User: The target is a STAS domain-containing protein from Saccharibacillus.

Target sequence: MTEKYNVEVDRAKKLFIATVGGFFQMSDAEGFALKFMQEGSTIQASEYTLVVDASGLATVKQDLLDMLEQAFQMYMTLGFKKIYMVESKSAITSIQIRKIAEKTHFSGELVKSLDDVK

Starting nanobody, numbered sequentially rather than by an antibody scheme: QLQLVESGGGLVQAGGSMRLSCAASRNIADDWMGWHRQAPGKQRELVAKILGDSIDYADSVKGRFTISRDNTKNTVYLQMNSLKVEDTAVYYCAAIVYRYFFVYWGQGTQVTVSS

Predicted starting complex, target first:
């Protein structure tokens, strides 16, 4: 059981929940991408809200920042009805996320906790 | 590196049909491929997508639009029938190389539906 990422679908609430945490290596990012696309193929994104829960994500290594930027672009491309991102509890990681959100013109709503997802 | 080139747009009367093409610079059989559109003053929206056997459409185009892929030509098509004025937009082809989150866009093709 991996603790660095998971993707689950809540069909009753129409939530597509991608959870990331810990210190990502390249292999974690690749596994997350595969899991995301596998679960995404089971739903029509336009009916779902994407929730990216980064609350447990640790500082992202410099060589993975480009990949994080690409993930933000992917989130906006897939046609979800709405996008939320739960900010990391790490101050450094939260700054990284905000800089990438600005750079990509991220359309999702950044929130402090899952309780703020509507 | 993946390049996408849309073609087939133009002016068409309401009720008419049009087929858009998106030619890819390499094999796209395993990629997420989608058509998006952006009408004036509106946000870009996904219209249709294909990934493997999974095909989905926006509710506003279901029954009128059909996405298809010819892997021997590395091309994705959008057949648009029963066109309405509200279908007027720039249509963009997009690809996601799923293992690495790489998102690629074409430059877009204008579709204008006149009443």
């Amino acid at each position: 059981m991996t603790e660095k990422y998971n993707v689950e679908v809540d069909r009753a609430k129409k939530l597509f929940i991608a959870t990331v945490g810990g210190f990502f290596q390249m292999s974690d990012a690749e596994g997350f991408a595969l899991k995301f696309m596998q679960e995404g193929s089971t739903i029509q994104a336009s009916e779902y809200t994407l929730v990216v829960d980064a609350s447990g994500l640790a500082t992202v290594k410099q060589d993975l920042l480009d990949m994080l930027e690409q993930a933000f672009q992917m989130y906006m491309t897939l046609g979800f009805k709405k996008i939320y991102m739960v900010e990391s509890k790490s101050a450094i990681t939260s700054i990284q996320i905000r800089k990438i959100a600005e750079k990509t013109h991220f359309s999702g709503e950044l929130v402090k906790s899952l309780d703020d997802v509507k | 590196q993946l390049q996408l080139v849309e073609s087939g747009g133009g002016l068409v009367q309401a009720g008419g049909s049009m087929r858009l093409s998106c030619a890819a610079s390499r094999n796209i059989a395993d990629d997420w491929m989608g058509w998006h559109r952006q009408a004036p003053g509106k946000q870009r929206e996904l219209v249709a997508k294909i990934l493997g056997d999974s095909i989905d459409y926006a509710d506003s185009v279901k029954g009128r639009f059909t996405i298809s892929r010819d892997n021997t030509k590395n091309t994705v098509y959008l057949q648009m029938n029963s066109l309405k004025v509200e279908d007027t937009a720039v249509y963009y082809c997009a690809a996601i190389v799923y293992r690495y989150f790489f998102v690629y866009w074409g430059q877009g093709t204008q579709v204008t539906v006149s009443s």

All structures and binding outcomes here are computed, not measured.

Does S54R reduce binding to the target?

Advisor: Yes, it is predicted to reduce it. Ser54, in the binder's CDR2, only grazes the target's Ser41, and with arginine there the complex has no reliable predicted arrangement. A long, charged side chain may be hard to fit so close to the target helix. The starting design remains the current lead.

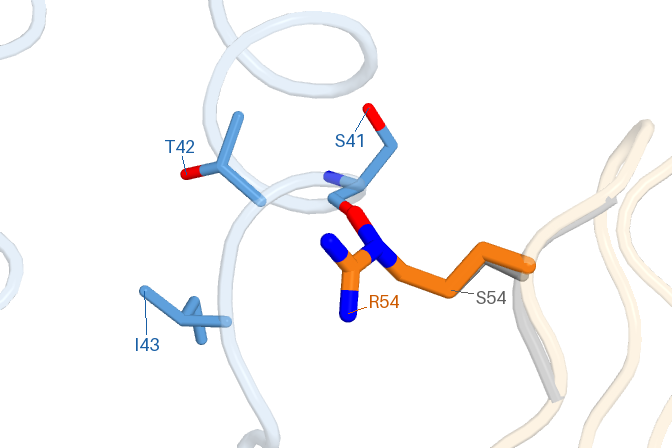
S54R near target Ser41, Thr42 and Ile43, with the old side chain in gray, the new one in orange and target residues in blue. Dashes in these pictures mark polar contacts in a single prediction; only those that persist from model to model count as bonds in the text.

User: Would Y100V make the binder better?

Advisor: Probably not; the prediction looks worse. Tyr100 in CDR3 rests against the target's Glu30 and Met67, while the valine variant cannot be placed with confidence. Valine branches right beside the backbone, which may suit this part of the loop poorly.

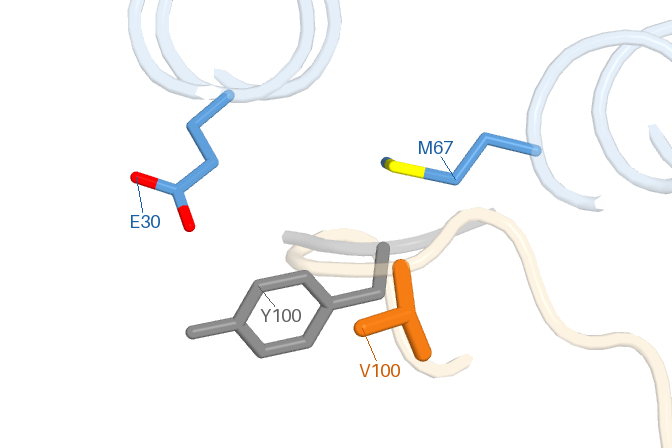
Y100V beside target Glu30 and Met67.

User: Relative to the current lead, would V103T be expected to raise or lower binding?

Advisor: Neither; it would likely leave predicted binding unchanged. Val103 in CDR3 lies against the target's Gln73 and Met74. Threonine, similar in shape but carrying a hydroxyl, leans on target Thr77 instead, and the binder's Leu51 picks up target Met37. The trade appears even, and valine stays.

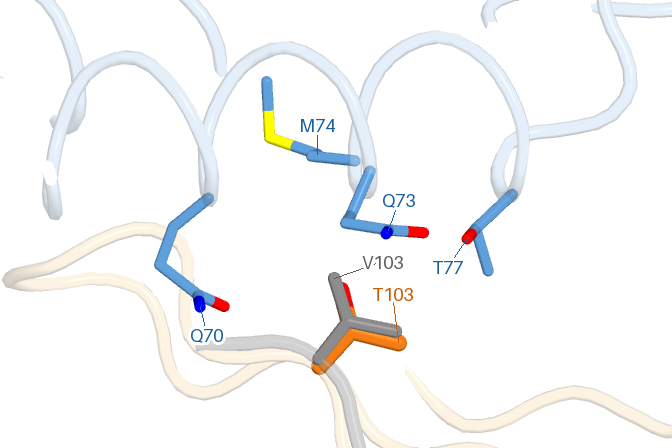
V103T with target Gln70, Gln73, Met74 and Thr77.

User: Suppose V103N goes in instead. What happens to binding?

Advisor: Predicted binding stays put. Asparagine keeps valine's contact with target Gln73 and hydrogen bonds to the target's Thr77 and the backbone of Gln70 and Met74, while its own backbone bonds to Gln70. These bonds may only repay the cost of taking a polar group out of water. The change is not kept.

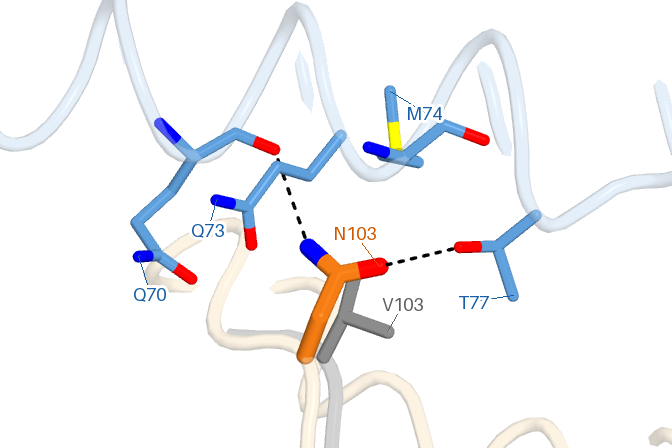
V103N among target Gln70, Gln73, Met74 and Thr77.

User: Does I96N reduce binding?

Advisor: Yes, computed binding drops. Ile96 in CDR3 nestles against the target's Met74, Thr77 and Leu78, a largely hydrophobic stretch of helix. With asparagine, no dependable binding mode emerges. The likely reason is that an amide replaces nonpolar surface where it has few good hydrogen bond partners.

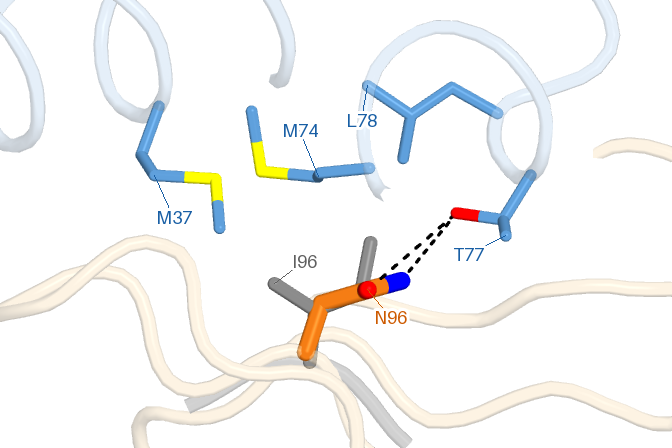
I96N facing target Met37, Met74, Thr77 and Leu78.

User: Would R99S improve the binder?

Advisor: Probably not; it is predicted to be worse. Arg99 in CDR3 only skims the target's Glu30, Ala33 and Met67, yet the serine variant has no trustworthy placement. Such faint contacts do not explain the loss, though arginine might help through longer-range attraction to Glu30 or by shaping the loop.

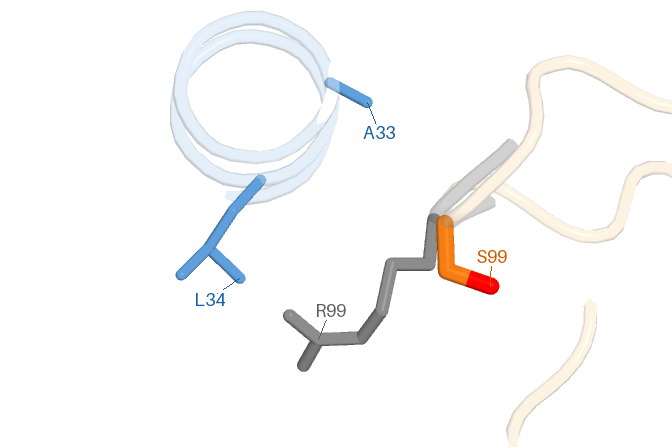
R99S near target Ala33 and Leu34.

User: Would Y100R be expected to raise or lower binding against the current lead?

Advisor: Neither; modelled binding is about the same. Arginine exchanges tyrosine's packing against target Glu30 and Met67 for a salt bridge to Glu30. The binder's Arg99 gains target Leu34, but its His36 and Tyr98 lose their packing against target Thr77 and Met37, respectively. Gains and losses seem to cancel, so the change is left out.

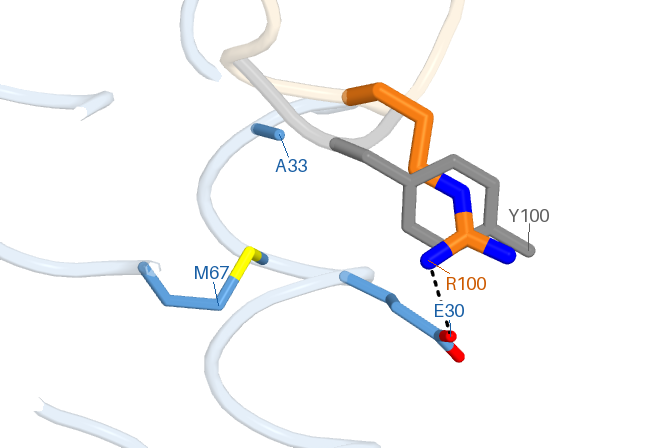
Y100R with target Glu30, Ala33 and Met67.

User: What happens to binding with F101V?

Advisor: Predicted binding decreases. Phe101 in CDR3 reaches between target helices, meeting Phe32 and Ala33 on one side and Met67, Gln70, Ala71 and Met74 on the other. The valine variant's position on the target is uncertain. Valine is presumably too short to fill this groove, even though it is hydrophobic.

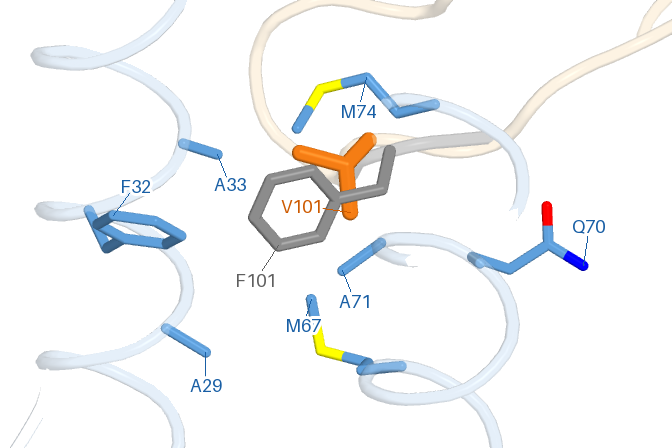
F101V amid target Phe32, Ala33, Met67, Gln70, Ala71 and Met74.

User: Does V103P reduce binding?

Advisor: Yes, it is expected to. Where valine sits against target Gln73 and Met74, proline yields no convincing complex. Since threonine and asparagine are tolerated, the trouble may lie in the backbone: proline restricts its shape and removes the amide hydrogen it could donate.

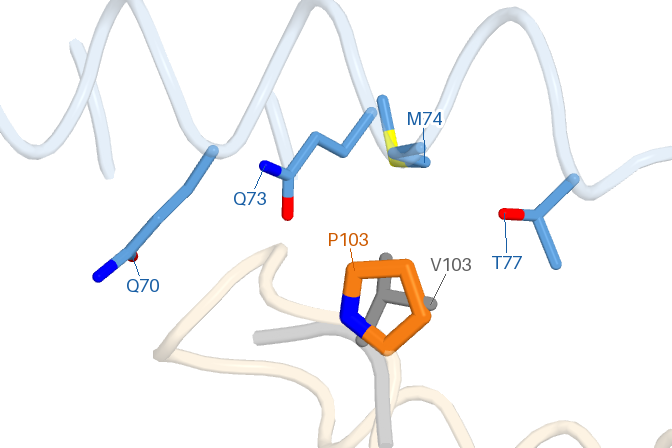
V103P alongside target Gln70, Gln73, Met74 and Thr77.

User: Would F102R make the binder better?

Advisor: Probably, yes; predicted binding improves. Phe102 in CDR3 rests on the target's Gln70. Arginine preserves that contact and adds a salt bridge to target Asp66. This polar, acidic part of the helix seems to suit a long side chain with a positive tip better than an aromatic ring. The F102R variant becomes the current lead.

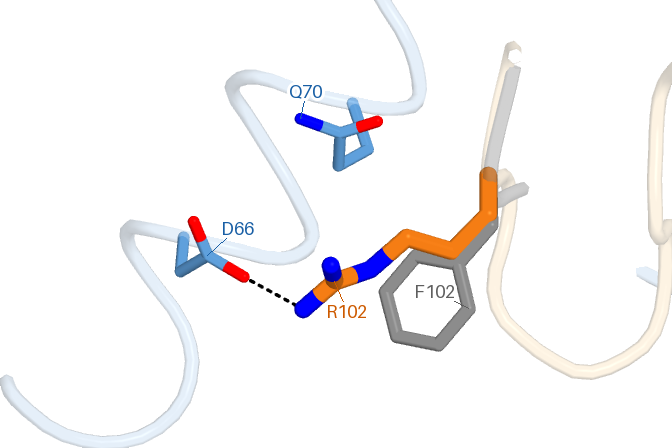
F102R beside target Asp66 and Gln70.

User: Relative to that lead, would D56T raise or lower binding?

Advisor: Lower it, according to the prediction. Asp56 in CDR2 lies against Gln44 in a target loop, and threonine does the same, so the contacts leave the difference unexplained. Aspartate's charge or shape may matter, and it stays.

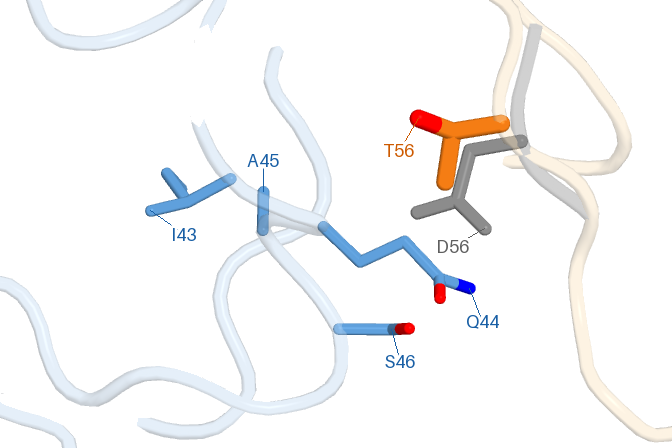
D56T near target Ile43, Gln44, Ala45 and Ser46.

User: If V103Y is introduced, what happens to binding?

Advisor: Computed binding falls sharply. In the current lead, Val103 touches target Gln73 and Met74, and its backbone hydrogen bonds to target Gln70. The tyrosine variant cannot be reliably positioned. With the binder's backbone so near the helix, there is probably no room for a large ring.

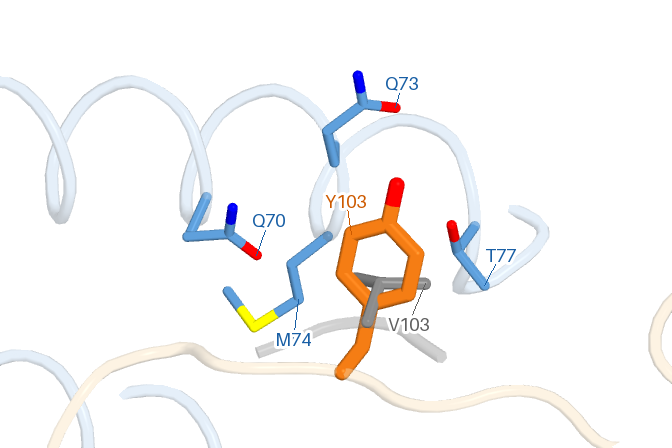
V103Y with target Gln70, Gln73, Met74 and Thr77.

User: Does V103T reduce binding now that the binder carries Arg102?

Advisor: No, predicted binding holds. Valine's packing and backbone hydrogen bond give way to glancing contacts with target Gln70, Gln73, Met74 and Thr77. That suggests a compact size matters more here than any particular contact. The current lead keeps valine.

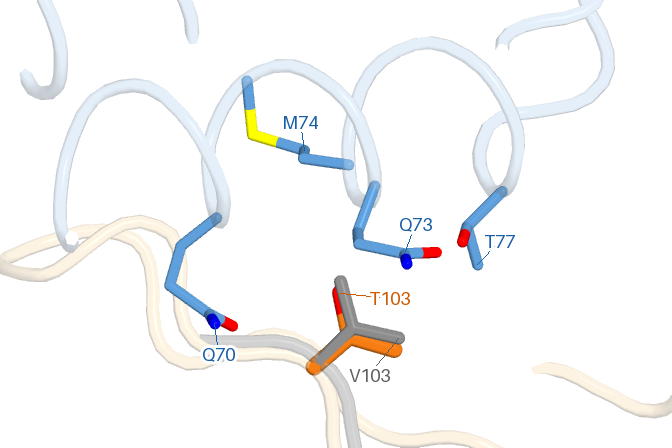
V103T next to target Gln70, Gln73, Met74 and Thr77.

User: Would A94F make the binder better?

Advisor: Probably, yes; it is predicted to bind better. Ala94, at the base of CDR3, scarcely reaches target Thr77, whereas phenylalanine settles against it. Elsewhere, the binder's Trp32 gains target Met37 and Gly40 while leaving Thr77, its Lys49 gains a hydrogen bond to the backbone of target Leu78, and its Tyr98 loses target Met74. The ring may fill a gap and adjust how the nanobody sits. The current lead is now A94F+F102R.

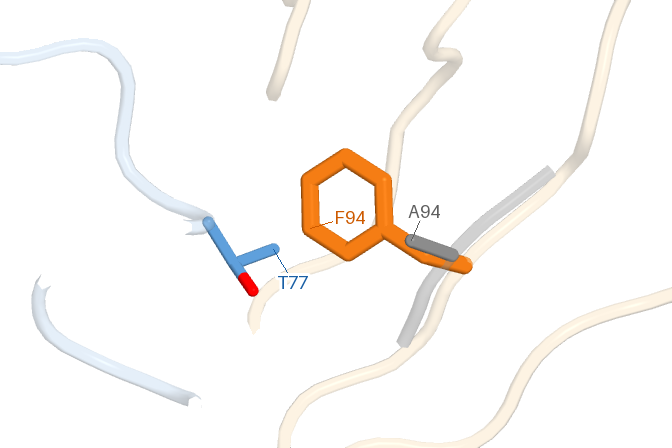
A94F beside target Thr77.

User: Compared with this lead, would I55N be expected to raise or lower binding?

Advisor: Neither; the prediction is about level. Ile55 in CDR2 hydrogen bonds to target Gln44 through its backbone, and asparagine keeps that bond. A contact made by the main chain plausibly depends little on the side chain. The change is not carried forward.

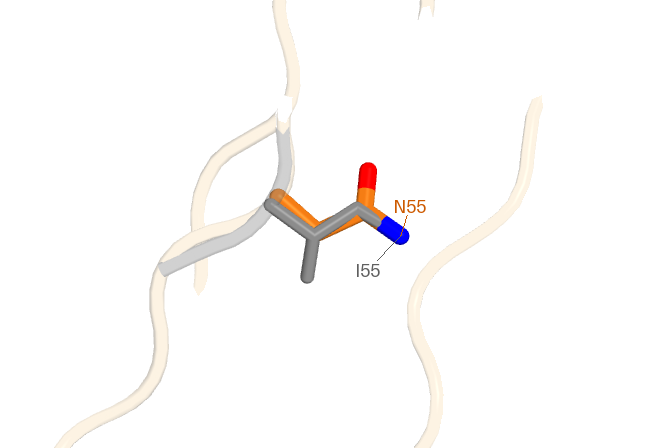
I55N, with no target residue near enough to be drawn.

User: Suppose F94L is introduced. What happens to binding?

Advisor: Predicted binding decreases greatly. Leucine only brushes target Thr77, where phenylalanine sits snugly. The binder's Lys49 loses its hydrogen bond to the backbone of target Leu78, and its Ile96 loses target Thr77 while gaining Met37. Hydrophobicity alone seems insufficient; the reach and flat face of the ring may support the surrounding contacts. Phe94 stays.

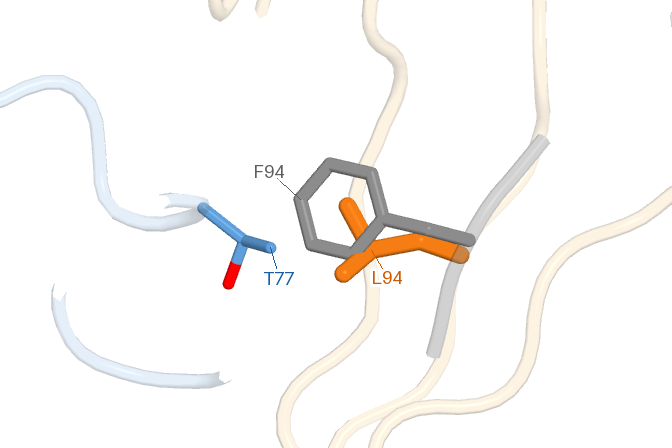
F94L next to target Thr77.

User: Does D56S reduce binding?

Advisor: Yes, modelled binding is weaker. In the current lead, Asp56 rests against target Gln44 and hydrogen bonds to the backbone of target Ala45. Serine replaces these with a hydrogen bond to Gln44. As threonine also fares worse, this target loop may prefer a carboxylate to a short, neutral hydroxyl side chain.

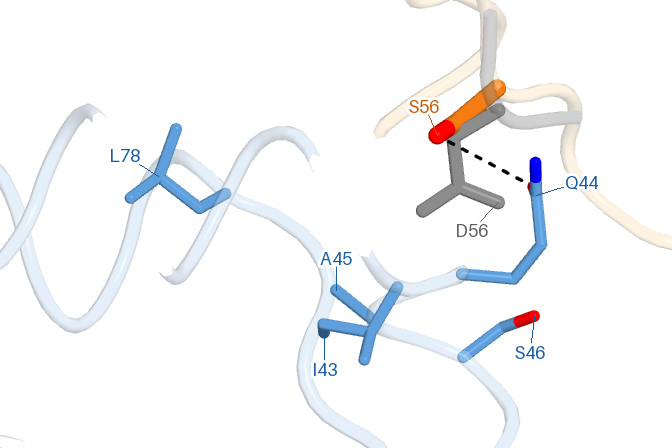
D56S with target Ile43, Gln44, Ala45, Ser46 and Leu78.

User: Would Y100S make the binder better?

Advisor: Probably, yes; computed binding rises. In the current lead, Tyr100 makes only marginal contact with target Gln70 and Met67. Serine just grazes target Ala33, while the binder's Arg99 comes to rest on target Leu34. That contact also appears with Y100R, which is neutral, so it is unlikely to be the whole explanation. A small, unbranched polar residue may let the loop settle in a way valine and arginine do not, although those changes are judged in the starting design. Y100S joins the current lead.

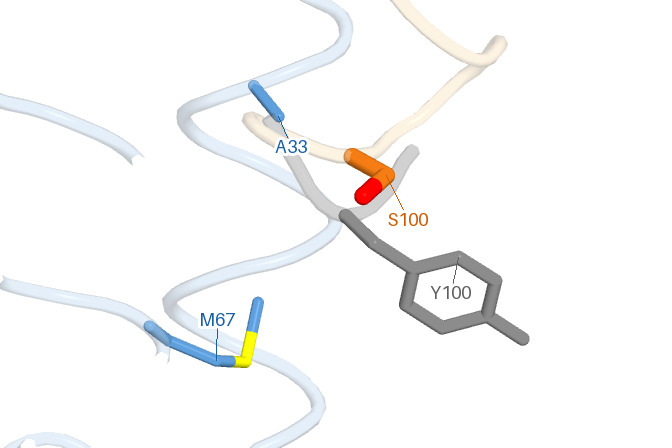
Y100S near target Ala33 and Met67.

User: Which variant ranks best overall?

Advisor: A94F+Y100S+F102R. It is predicted to bind far better than the starting design, and its interface is modelled with confidence.

Final sequence: QLQLVESGGGLVQAGGSMRLSCAASRNIADDWMGWHRQAPGKQRELVAKILGDSIDYADSVKGRFTISRDNTKNTVYLQMNSLKVEDTAVYYCFAIVYRSFRVYWGQGTQVTVSS

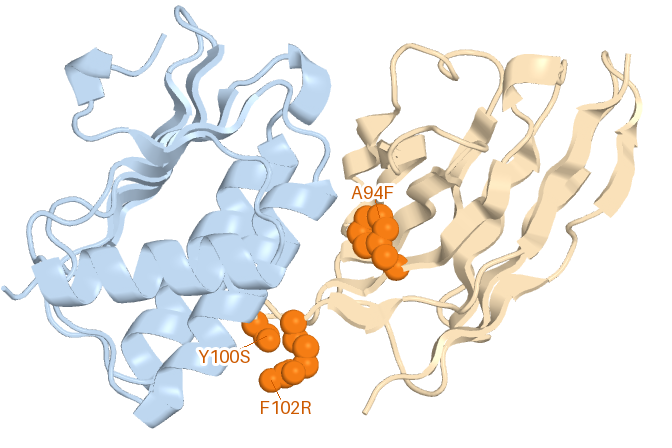
The whole final complex, with the target in pale blue, the binder in pale orange and the side chains of A94F+Y100S+F102R as orange spheres.

User: What does this target want from a binder?

Advisor: The predictions favor a hydrophobic center supplied by CDR3. The binder's Phe101 fills the groove between the target helices, its Ile96 covers target Met74, Thr77 and Leu78, and its Phe94 lies against target Thr77. Valine at 101, asparagine at 96 and leucine at 94 all lower predicted binding. The binder's Trp32, His36, Leu46, Lys49 and Trp105 also meet the target around Thr77 to Gly79, though no variant tests them.

Around that center, the predictions favor polar binder residues matched to their neighbors: Arg102 for target Asp66, Asp56 for the target's Gln44 and Ala45, and a small Ser54 beside target Ser41. In CDR3 they also prefer arginine to serine at 99, and serine to tyrosine at 100 in the final setting.

Binder position 55 makes its contact through the backbone and tolerates asparagine, while 103 accepts compact valine, threonine or asparagine. The predictions argue against proline and especially tyrosine at 103, valine at 100, arginine at 54, and serine or threonine at 56. They also caution against relying on added polar contacts alone, since the hydrogen bonds of V103N and the salt bridge of Y100R bring no predicted gain.